Biochemist: The target is Alba, an archaeal protein that binds DNA and RNA. Its sequence is: MTDTPIRNQQHNEKFKSETNEIFIGNKPFMKYVVASLMQLQKQENKEAVIKARGKFISRAVDIAEVTKKKLKETDNLELKEEIKIGTDSFKNTEGKDINVSTIDILLRKQ

The starting antibody Fv is: VH: QVQLQESGPGLVKPSETLSLTCTVSGFSVTSYALHWVRQAPGKGLEWLGVITTTGSTYYNTPFTSRLTISVDTSKNQFSLKLSSVTAADTAVYYCARATFGYLAHWGQGTLVTVSS VL: EIVLTQSPDFQSVTPKEKVTITCRASQSVYGLLHWYQQKPDQSPKLLIKHASTLVSGIPSRFSGSGSGTDFTLTINSLEAEDAATYYCQQLLFYTSTFGQGTKLEIK

A model of the two together, with the target as the first chain:
Amino acid sequence: MTDTPIRNQQHNEKFKSETNEIFIGNKPFMKYVVASLMQLQKQENKEAVIKARGKFISRAVDIAEVTKKKLKETDNLELKEEIKIGTDSFKNTEGKDINVSTIDILLRKQ
Amino acid sequence: QVQLQESGPGLVKPSETLSLTCTVSGFSVTSYALHWVRQAPGKGLEWLGVITTTGSTYYNTPFTSRLTISVDTSKNQFSLKLSSVTAADTAVYYCARATFGYLAHWGQGTLVTVSS
Amino acid sequence: EIVLTQSPDFQSVTPKEKVTITCRASQSVYGLLHWYQQKPDQSPKLLIKHASTLVSGIPSRFSGSGSGTDFTLTINSLEAEDAATYYCQQLLFYTSTFGQGTKLEIK
């Protein structure tokens, strides 16, 4: 089930201001993989965080796995990963209370 | 001080195999994706192929039946073989090292002429 | 195969002028587009990585922009040493292509 949070009506995965966080949504799979790669190629960045809610959680796992494989093959870069799961609570555009599962996948350079 | 240097015969006869070696220093051939690019006289750059850190190879479509890229880890070298050459294969051949998909380090290039 | 088409093929330019070179991809390469400079009898030299990131040591008069399919290299105040051929290159994952090149000459 896909619900738009009341506090964020825009494409939040497109306009998030933090550079090391990638919010997974309906965009093409490869856009998220490329965004993750570009974050991890920056010398000043030690990590990228792949974030997803609800139905996008499995997609986030796939994106993380493809990103890890690509960097291993192109740059011999082994990433350390840490996974955090949780729940977000908010009201949808109809004012209904929604609880949704979340995942944060931290990919850290070593 | 990353360096790449192409070596091999400057003249190859038609129908034979063009064989080049890239000797690298300042890094291990297994630590980066390694590319071959060529440039015919007066023409643009043409990407030939890549060997990845895991040994997988990917070739530009016109060359898939004739091109082999390989690594010799003991000599810290990687190689190109192009079979059944014609005059159209006359070019300067470059080896290059990729980082995150861009080619920041290039060899000097070596001219290979295909002629009887 | 992803085809990169540059425009123009050739341009004769006056020093101090602004120069714009375009690269159009036949399908999205997202931001994985790179620019190279090549002077006669030299190896290509990386100028811009990932569409817009200037490589260390490259003069700030060079800049890059674009994403998806349409990309631009800009030289804001051309200098005599900028006479060269310029190439765009994509490497979406495993295979790569170059644009056909844009030759700049000084008037």

Where on Alba is the site?

Structural biologist: It spans two helical stretches and adjoining loop residues, one side largely hydrophobic and the other rich in polar and charged groups. Every structure and outcome here is a computed prediction, not a measurement. Numbering runs sequentially along each chain; antibody residues are marked heavy or light, and all others are Alba's.

Biochemist: What happens on changing heavy phenylalanine 100 to leucine?

Structural biologist: It scores about level with the start, which stays in place. In CDR-H3, phenylalanine lies against Alba's Gln41, Leu71 and Asp75, with a hydrogen bond from its backbone to Asp75. Leucine keeps only the Gln41 contact, so the contacts leave the tie unexplained.

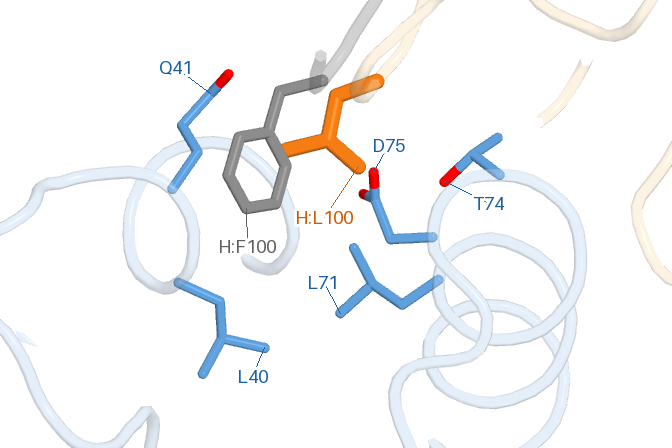
Heavy phenylalanine 100 (gray) to leucine (orange), with Alba's Gln41, Leu71 and Asp75 in blue. Throughout, dashed lines are the polar contacts of just the one model drawn; the description keeps to bonds found in a majority of the models.

Biochemist: And heavy threonine 53 to valine?

Structural biologist: It is predicted to be harmless, but isn't kept. Without the hydroxyl, this CDR-H2 side chain cannot hydrogen-bond to the backbone of Lys72 and Glu73, and heavy Ala33 also loses its bond to Thr74. The similarly sized valine preserves the backbone pairing with Glu73 and the packing against Glu73 and Asn76, which may suffice.

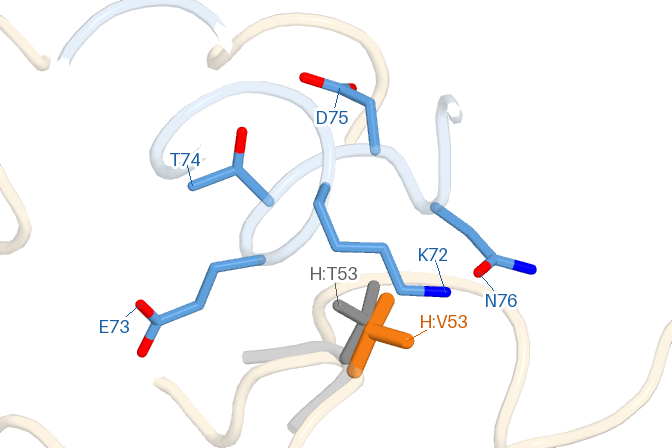
Heavy threonine 53 to valine, beside Alba's Lys72 through Asn76.

Biochemist: What about light leucine 32 to tyrosine?

Structural biologist: It makes little difference in silico, so leucine stays. From CDR-L1, leucine touches Val34, while tyrosine also reaches Met38 and hydrogen-bonds to Gln41. However, light His50 loses its hold on Gln41, so gain and loss may cancel.

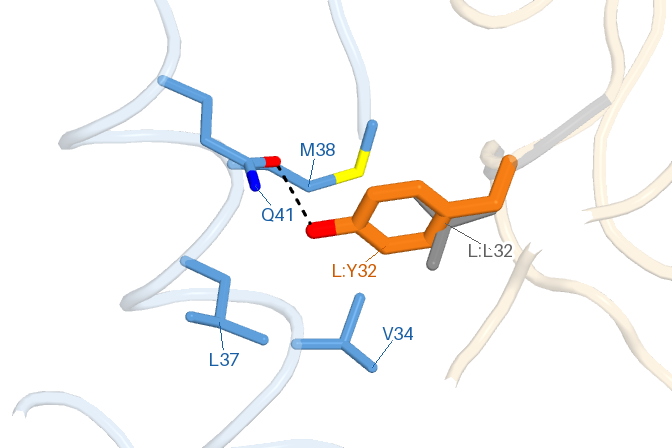
Light leucine 32 to tyrosine near Alba's Val34, Met38 and Gln41, with the old binder overlaid on the new pose.

Biochemist: How does heavy threonine 53 to lysine fare?

Structural biologist: It scores far below the start. No reliable complex emerges, so lysine's contacts are unknown. A long, charged side chain probably fits poorly where threonine nestles against the backbone of Lys72 and Glu73.

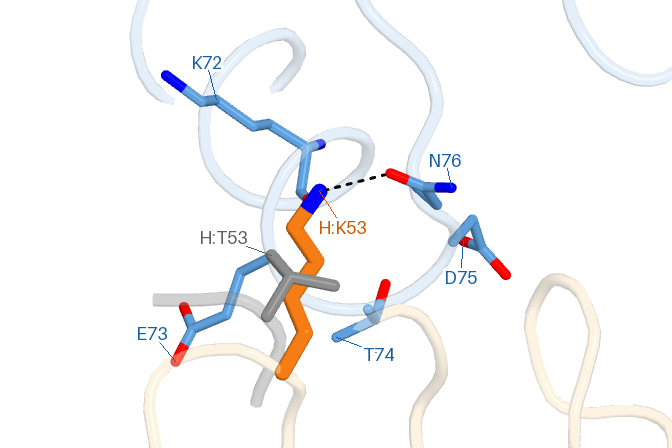
Heavy threonine 53 to lysine, with Alba's Lys72 through Asn76.

Biochemist: And heavy threonine 30 to histidine?

Structural biologist: The prediction is essentially unchanged, and threonine remains. Either residue only grazes Asn76 from CDR-H1, suggesting a peripheral position.

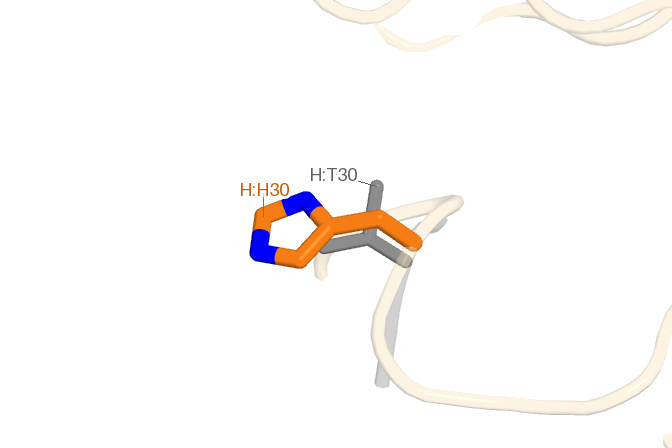
Heavy threonine 30 to histidine, with no Alba residue near enough to draw.

Biochemist: What does light leucine 92 to methionine do?

Structural biologist: It ties with the start and is dropped. This CDR-L3 position trades a glancing touch on Val34 for one on Lys70, and neither seems to matter much.

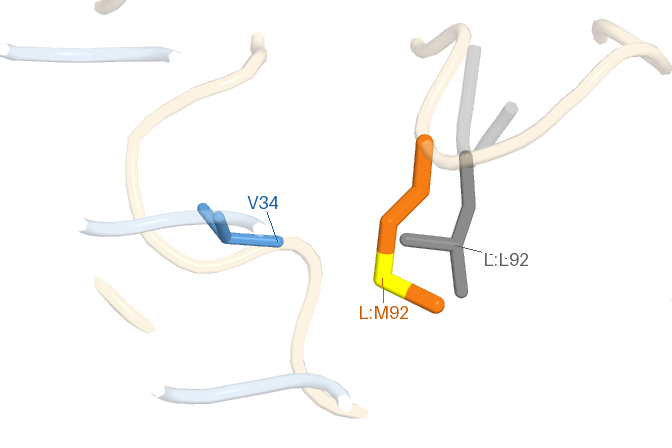
Light leucine 92 to methionine, near Alba's Val34.

Biochemist: The next step is heavy serine 56 to methionine. What follows?

Structural biologist: Predicted affinity holds steady, so serine stays. Neither side chain makes lasting contact with Alba from this part of CDR-H2.

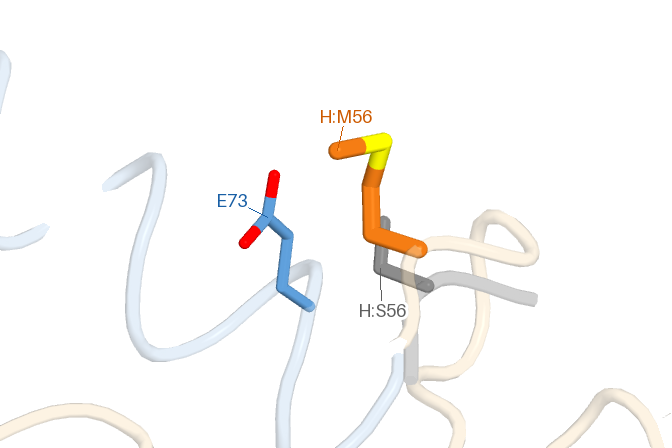
Heavy serine 56 to methionine, with Alba's Glu73.

Biochemist: And heavy threonine 54 to phenylalanine?

Structural biologist: It badly underperforms the start in silico. Threonine just brushes Glu73, and with phenylalanine the antibody cannot be placed with confidence. This CDR-H2 position may not accommodate a bulky ring well.

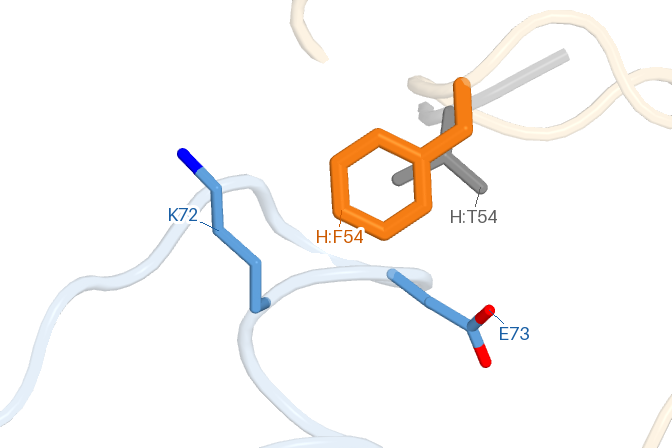
Heavy threonine 54 to phenylalanine, with Alba's Lys72 and Glu73.

Biochemist: What about heavy threonine 52 to isoleucine?

Structural biologist: It scores above the start and becomes the best design so far. Both residues rest against Glu73 from CDR-H2, but their surroundings differ. Heavy Ser31 gains a backbone pairing with Asn76, heavy Tyr32 meets Asp75, and heavy Thr53 meets Thr74. Meanwhile, heavy Phe100 stops packing against Asp75, and light His50 loses its hydrogen bond to Gln41. The larger, nonpolar isoleucine may seat the heavy loops better along this stretch.

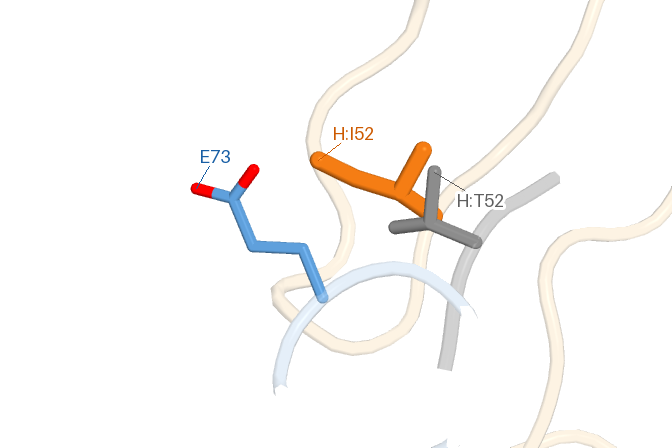
Heavy threonine 52 to isoleucine, beside Alba's Glu73.

Biochemist: On that background, what does heavy glycine 101 to glutamine do?

Structural biologist: It is expected to enhance affinity and is carried forward. Glycine has no stable contact, whereas glutamine reaches Lys70. Elsewhere in CDR-H3, heavy Thr99 gains a hydrogen bond to Asp75 and heavy Phe100 meets Leu37, so the benefit may be spread across the loop.

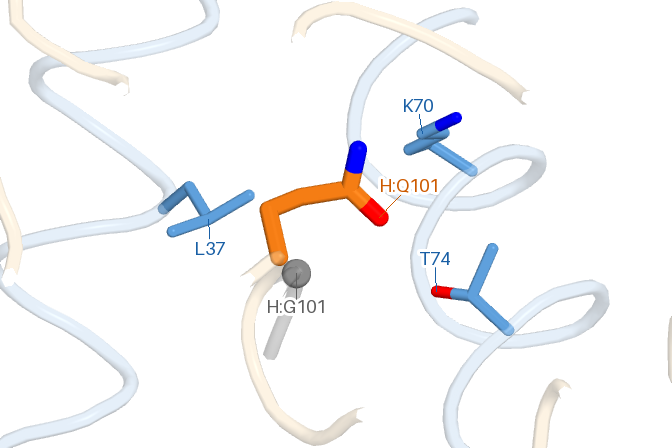
Heavy glycine 101 to glutamine, with Alba's Leu37, Lys70 and Thr74.

Biochemist: And heavy tyrosine 32 to phenylalanine?

Structural biologist: It roughly matches the best design so far and isn't adopted. Tyrosine's packing against Asp75 fades to faint contact with Thr74 and Asp75, so this CDR-H1 hydroxyl appears dispensable.

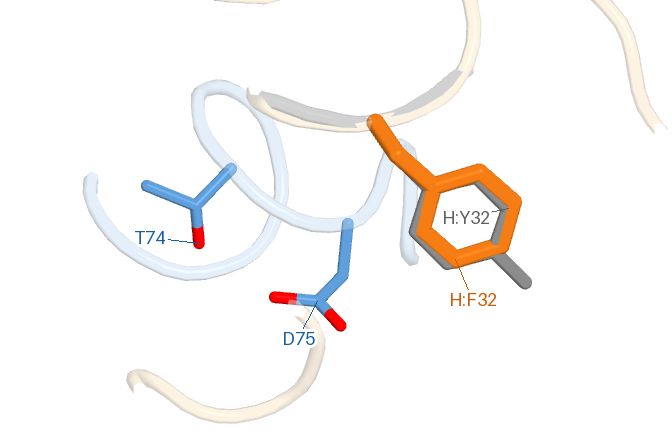
Heavy tyrosine 32 to phenylalanine, near Alba's Thr74 and Asp75.

Biochemist: How about heavy threonine 54 to tyrosine?

Structural biologist: That change is predicted to be harmful, so threonine stays. Tyrosine packs against Glu73 and hydrogen-bonds to it, where threonine hardly reaches. Those added contacts don't explain the decline, but both aromatic replacements underperform, suggesting that bulk here has a cost.

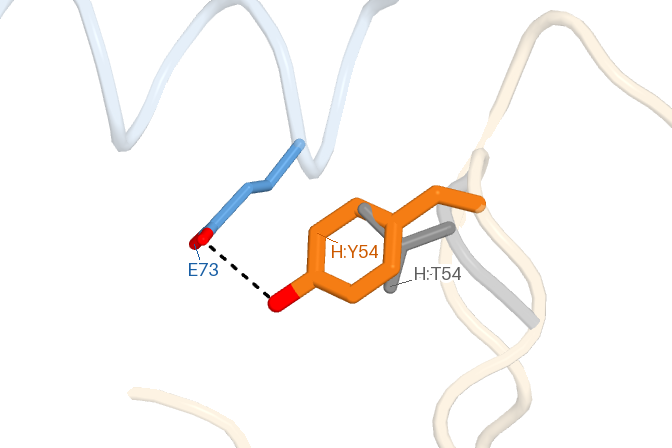
Heavy threonine 54 to tyrosine, beside Alba's Glu73.

Biochemist: And light leucine 32 to phenylalanine?

Structural biologist: It is expected to reduce affinity sharply and is discarded. The ring keeps Val34 and adds Leu37, but heavy Thr99 loses its bond to Asp75, heavy Phe100 leaves Leu77, and light His50 leaves Met38. Size alone is an unlikely cause, since tyrosine is tolerated in the starting design. Tyrosine's bond to Gln41 may compensate for its bulk, or the different background may matter.

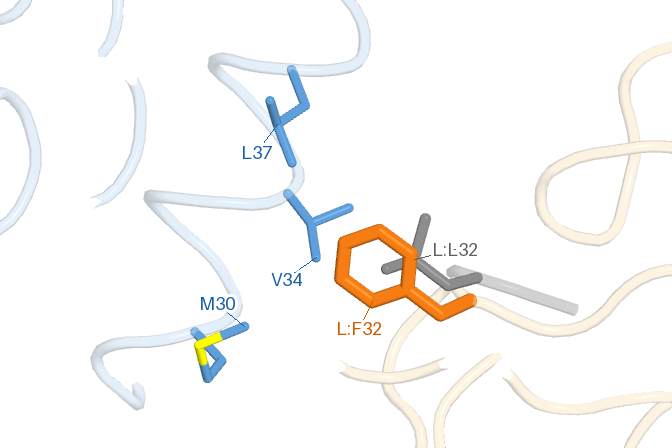
Light leucine 32 to phenylalanine, with Alba's Met30, Val34 and Leu37.

Biochemist: What comes of heavy serine 31 to asparagine?

Structural biologist: It is neutral in silico, and serine is retained. Both pair their CDR-H1 backbone with that of Asn76. Asparagine adds packing and another hydrogen bond there, perhaps only repaying the cost of shedding water.

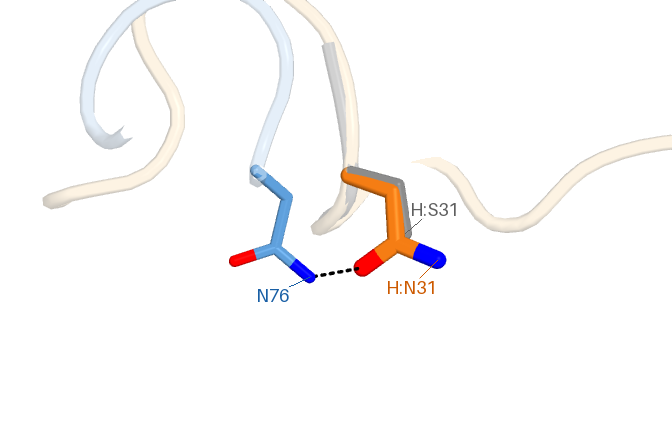
Heavy serine 31 to asparagine, beside Alba's Asn76.

Biochemist: And heavy alanine 98 to asparagine?

Structural biologist: It outperforms the best design so far in silico and is kept. Alanine only skims Thr74 from CDR-H3, while asparagine hydrogen-bonds to the Thr74 backbone and to Asp75. Light Phe93 also gains packing against Val33, Leu37 and Lys70. These gains apparently outweigh losing the heavy Thr99 bond to Asp75 and the packing of heavy Thr53 against Thr74 and heavy Gln101 against Lys70.

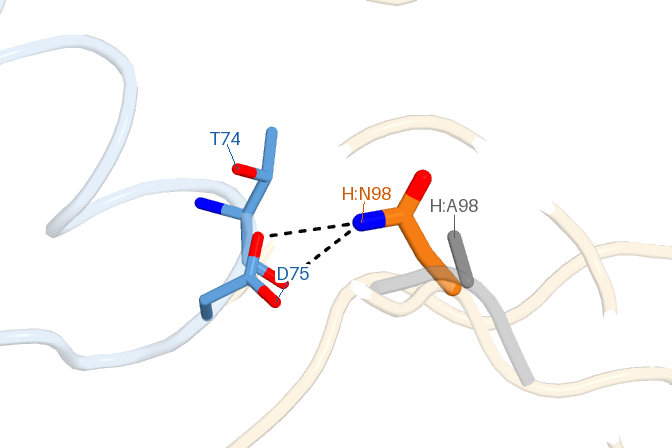
Heavy alanine 98 to asparagine, with Alba's Thr74 and Asp75.

Biochemist: Which design comes out best overall?

Structural biologist: The one combining heavy Ile52, heavy Asn98 and heavy Gln101. It scores far above the start, with a confidently predicted interface: VH: QVQLQESGPGLVKPSETLSLTCTVSGFSVTSYALHWVRQAPGKGLEWLGVIITTGSTYYNTPFTSRLTISVDTSKNQFSLKLSSVTAADTAVYYCARNTFQYLAHWGQGTLVTVSS VL: EIVLTQSPDFQSVTPKEKVTITCRASQSVYGLLHWYQQKPDQSPKLLIKHASTLVSGIPSRFSGSGSGTDFTLTINSLEAEDAATYYCQQLLFYTSTFGQGTKLEIK

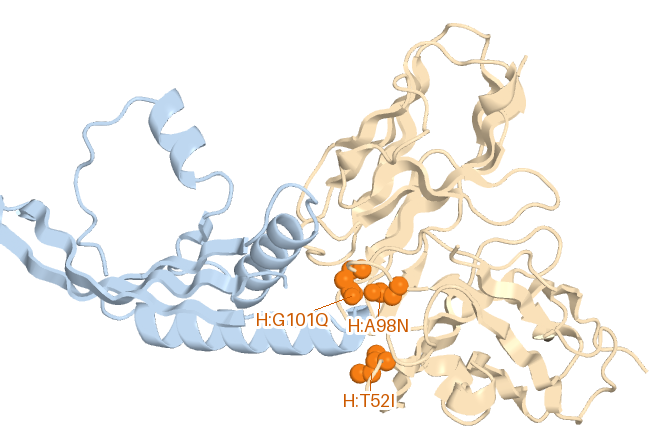
The final complex, with Alba pale blue, the antibody pale orange and the changed side chains as orange spheres.

Biochemist: So what does Alba want from a binder?

Structural biologist: The predictions favor heavy loops that follow Lys72 through Asn76 closely, with backbone hydrogen bonds from heavy Ser31, Ala33 and Thr53. They prefer nonpolar isoleucine at heavy 52 and amide side chains at heavy 98 and 101, both of which end up hydrogen-bonded to Thr74.

The hydrophobic side is covered by heavy Phe100 and light Tyr30, Leu32, His50 and Phe93, although leucine is tolerated at heavy 100 in the starting design. Light Tyr94 hydrogen-bonds to Glu73, and light Lys49, in the framework, to Gln41.

The predictions also favor a small side chain at heavy 53, and disfavor lysine there, aromatic rings at heavy 54 and phenylalanine at light 32. The changes tried at the rim bring no benefit, and extra contacts alone are a poor guide, because a local gain can come with losses elsewhere in the interface.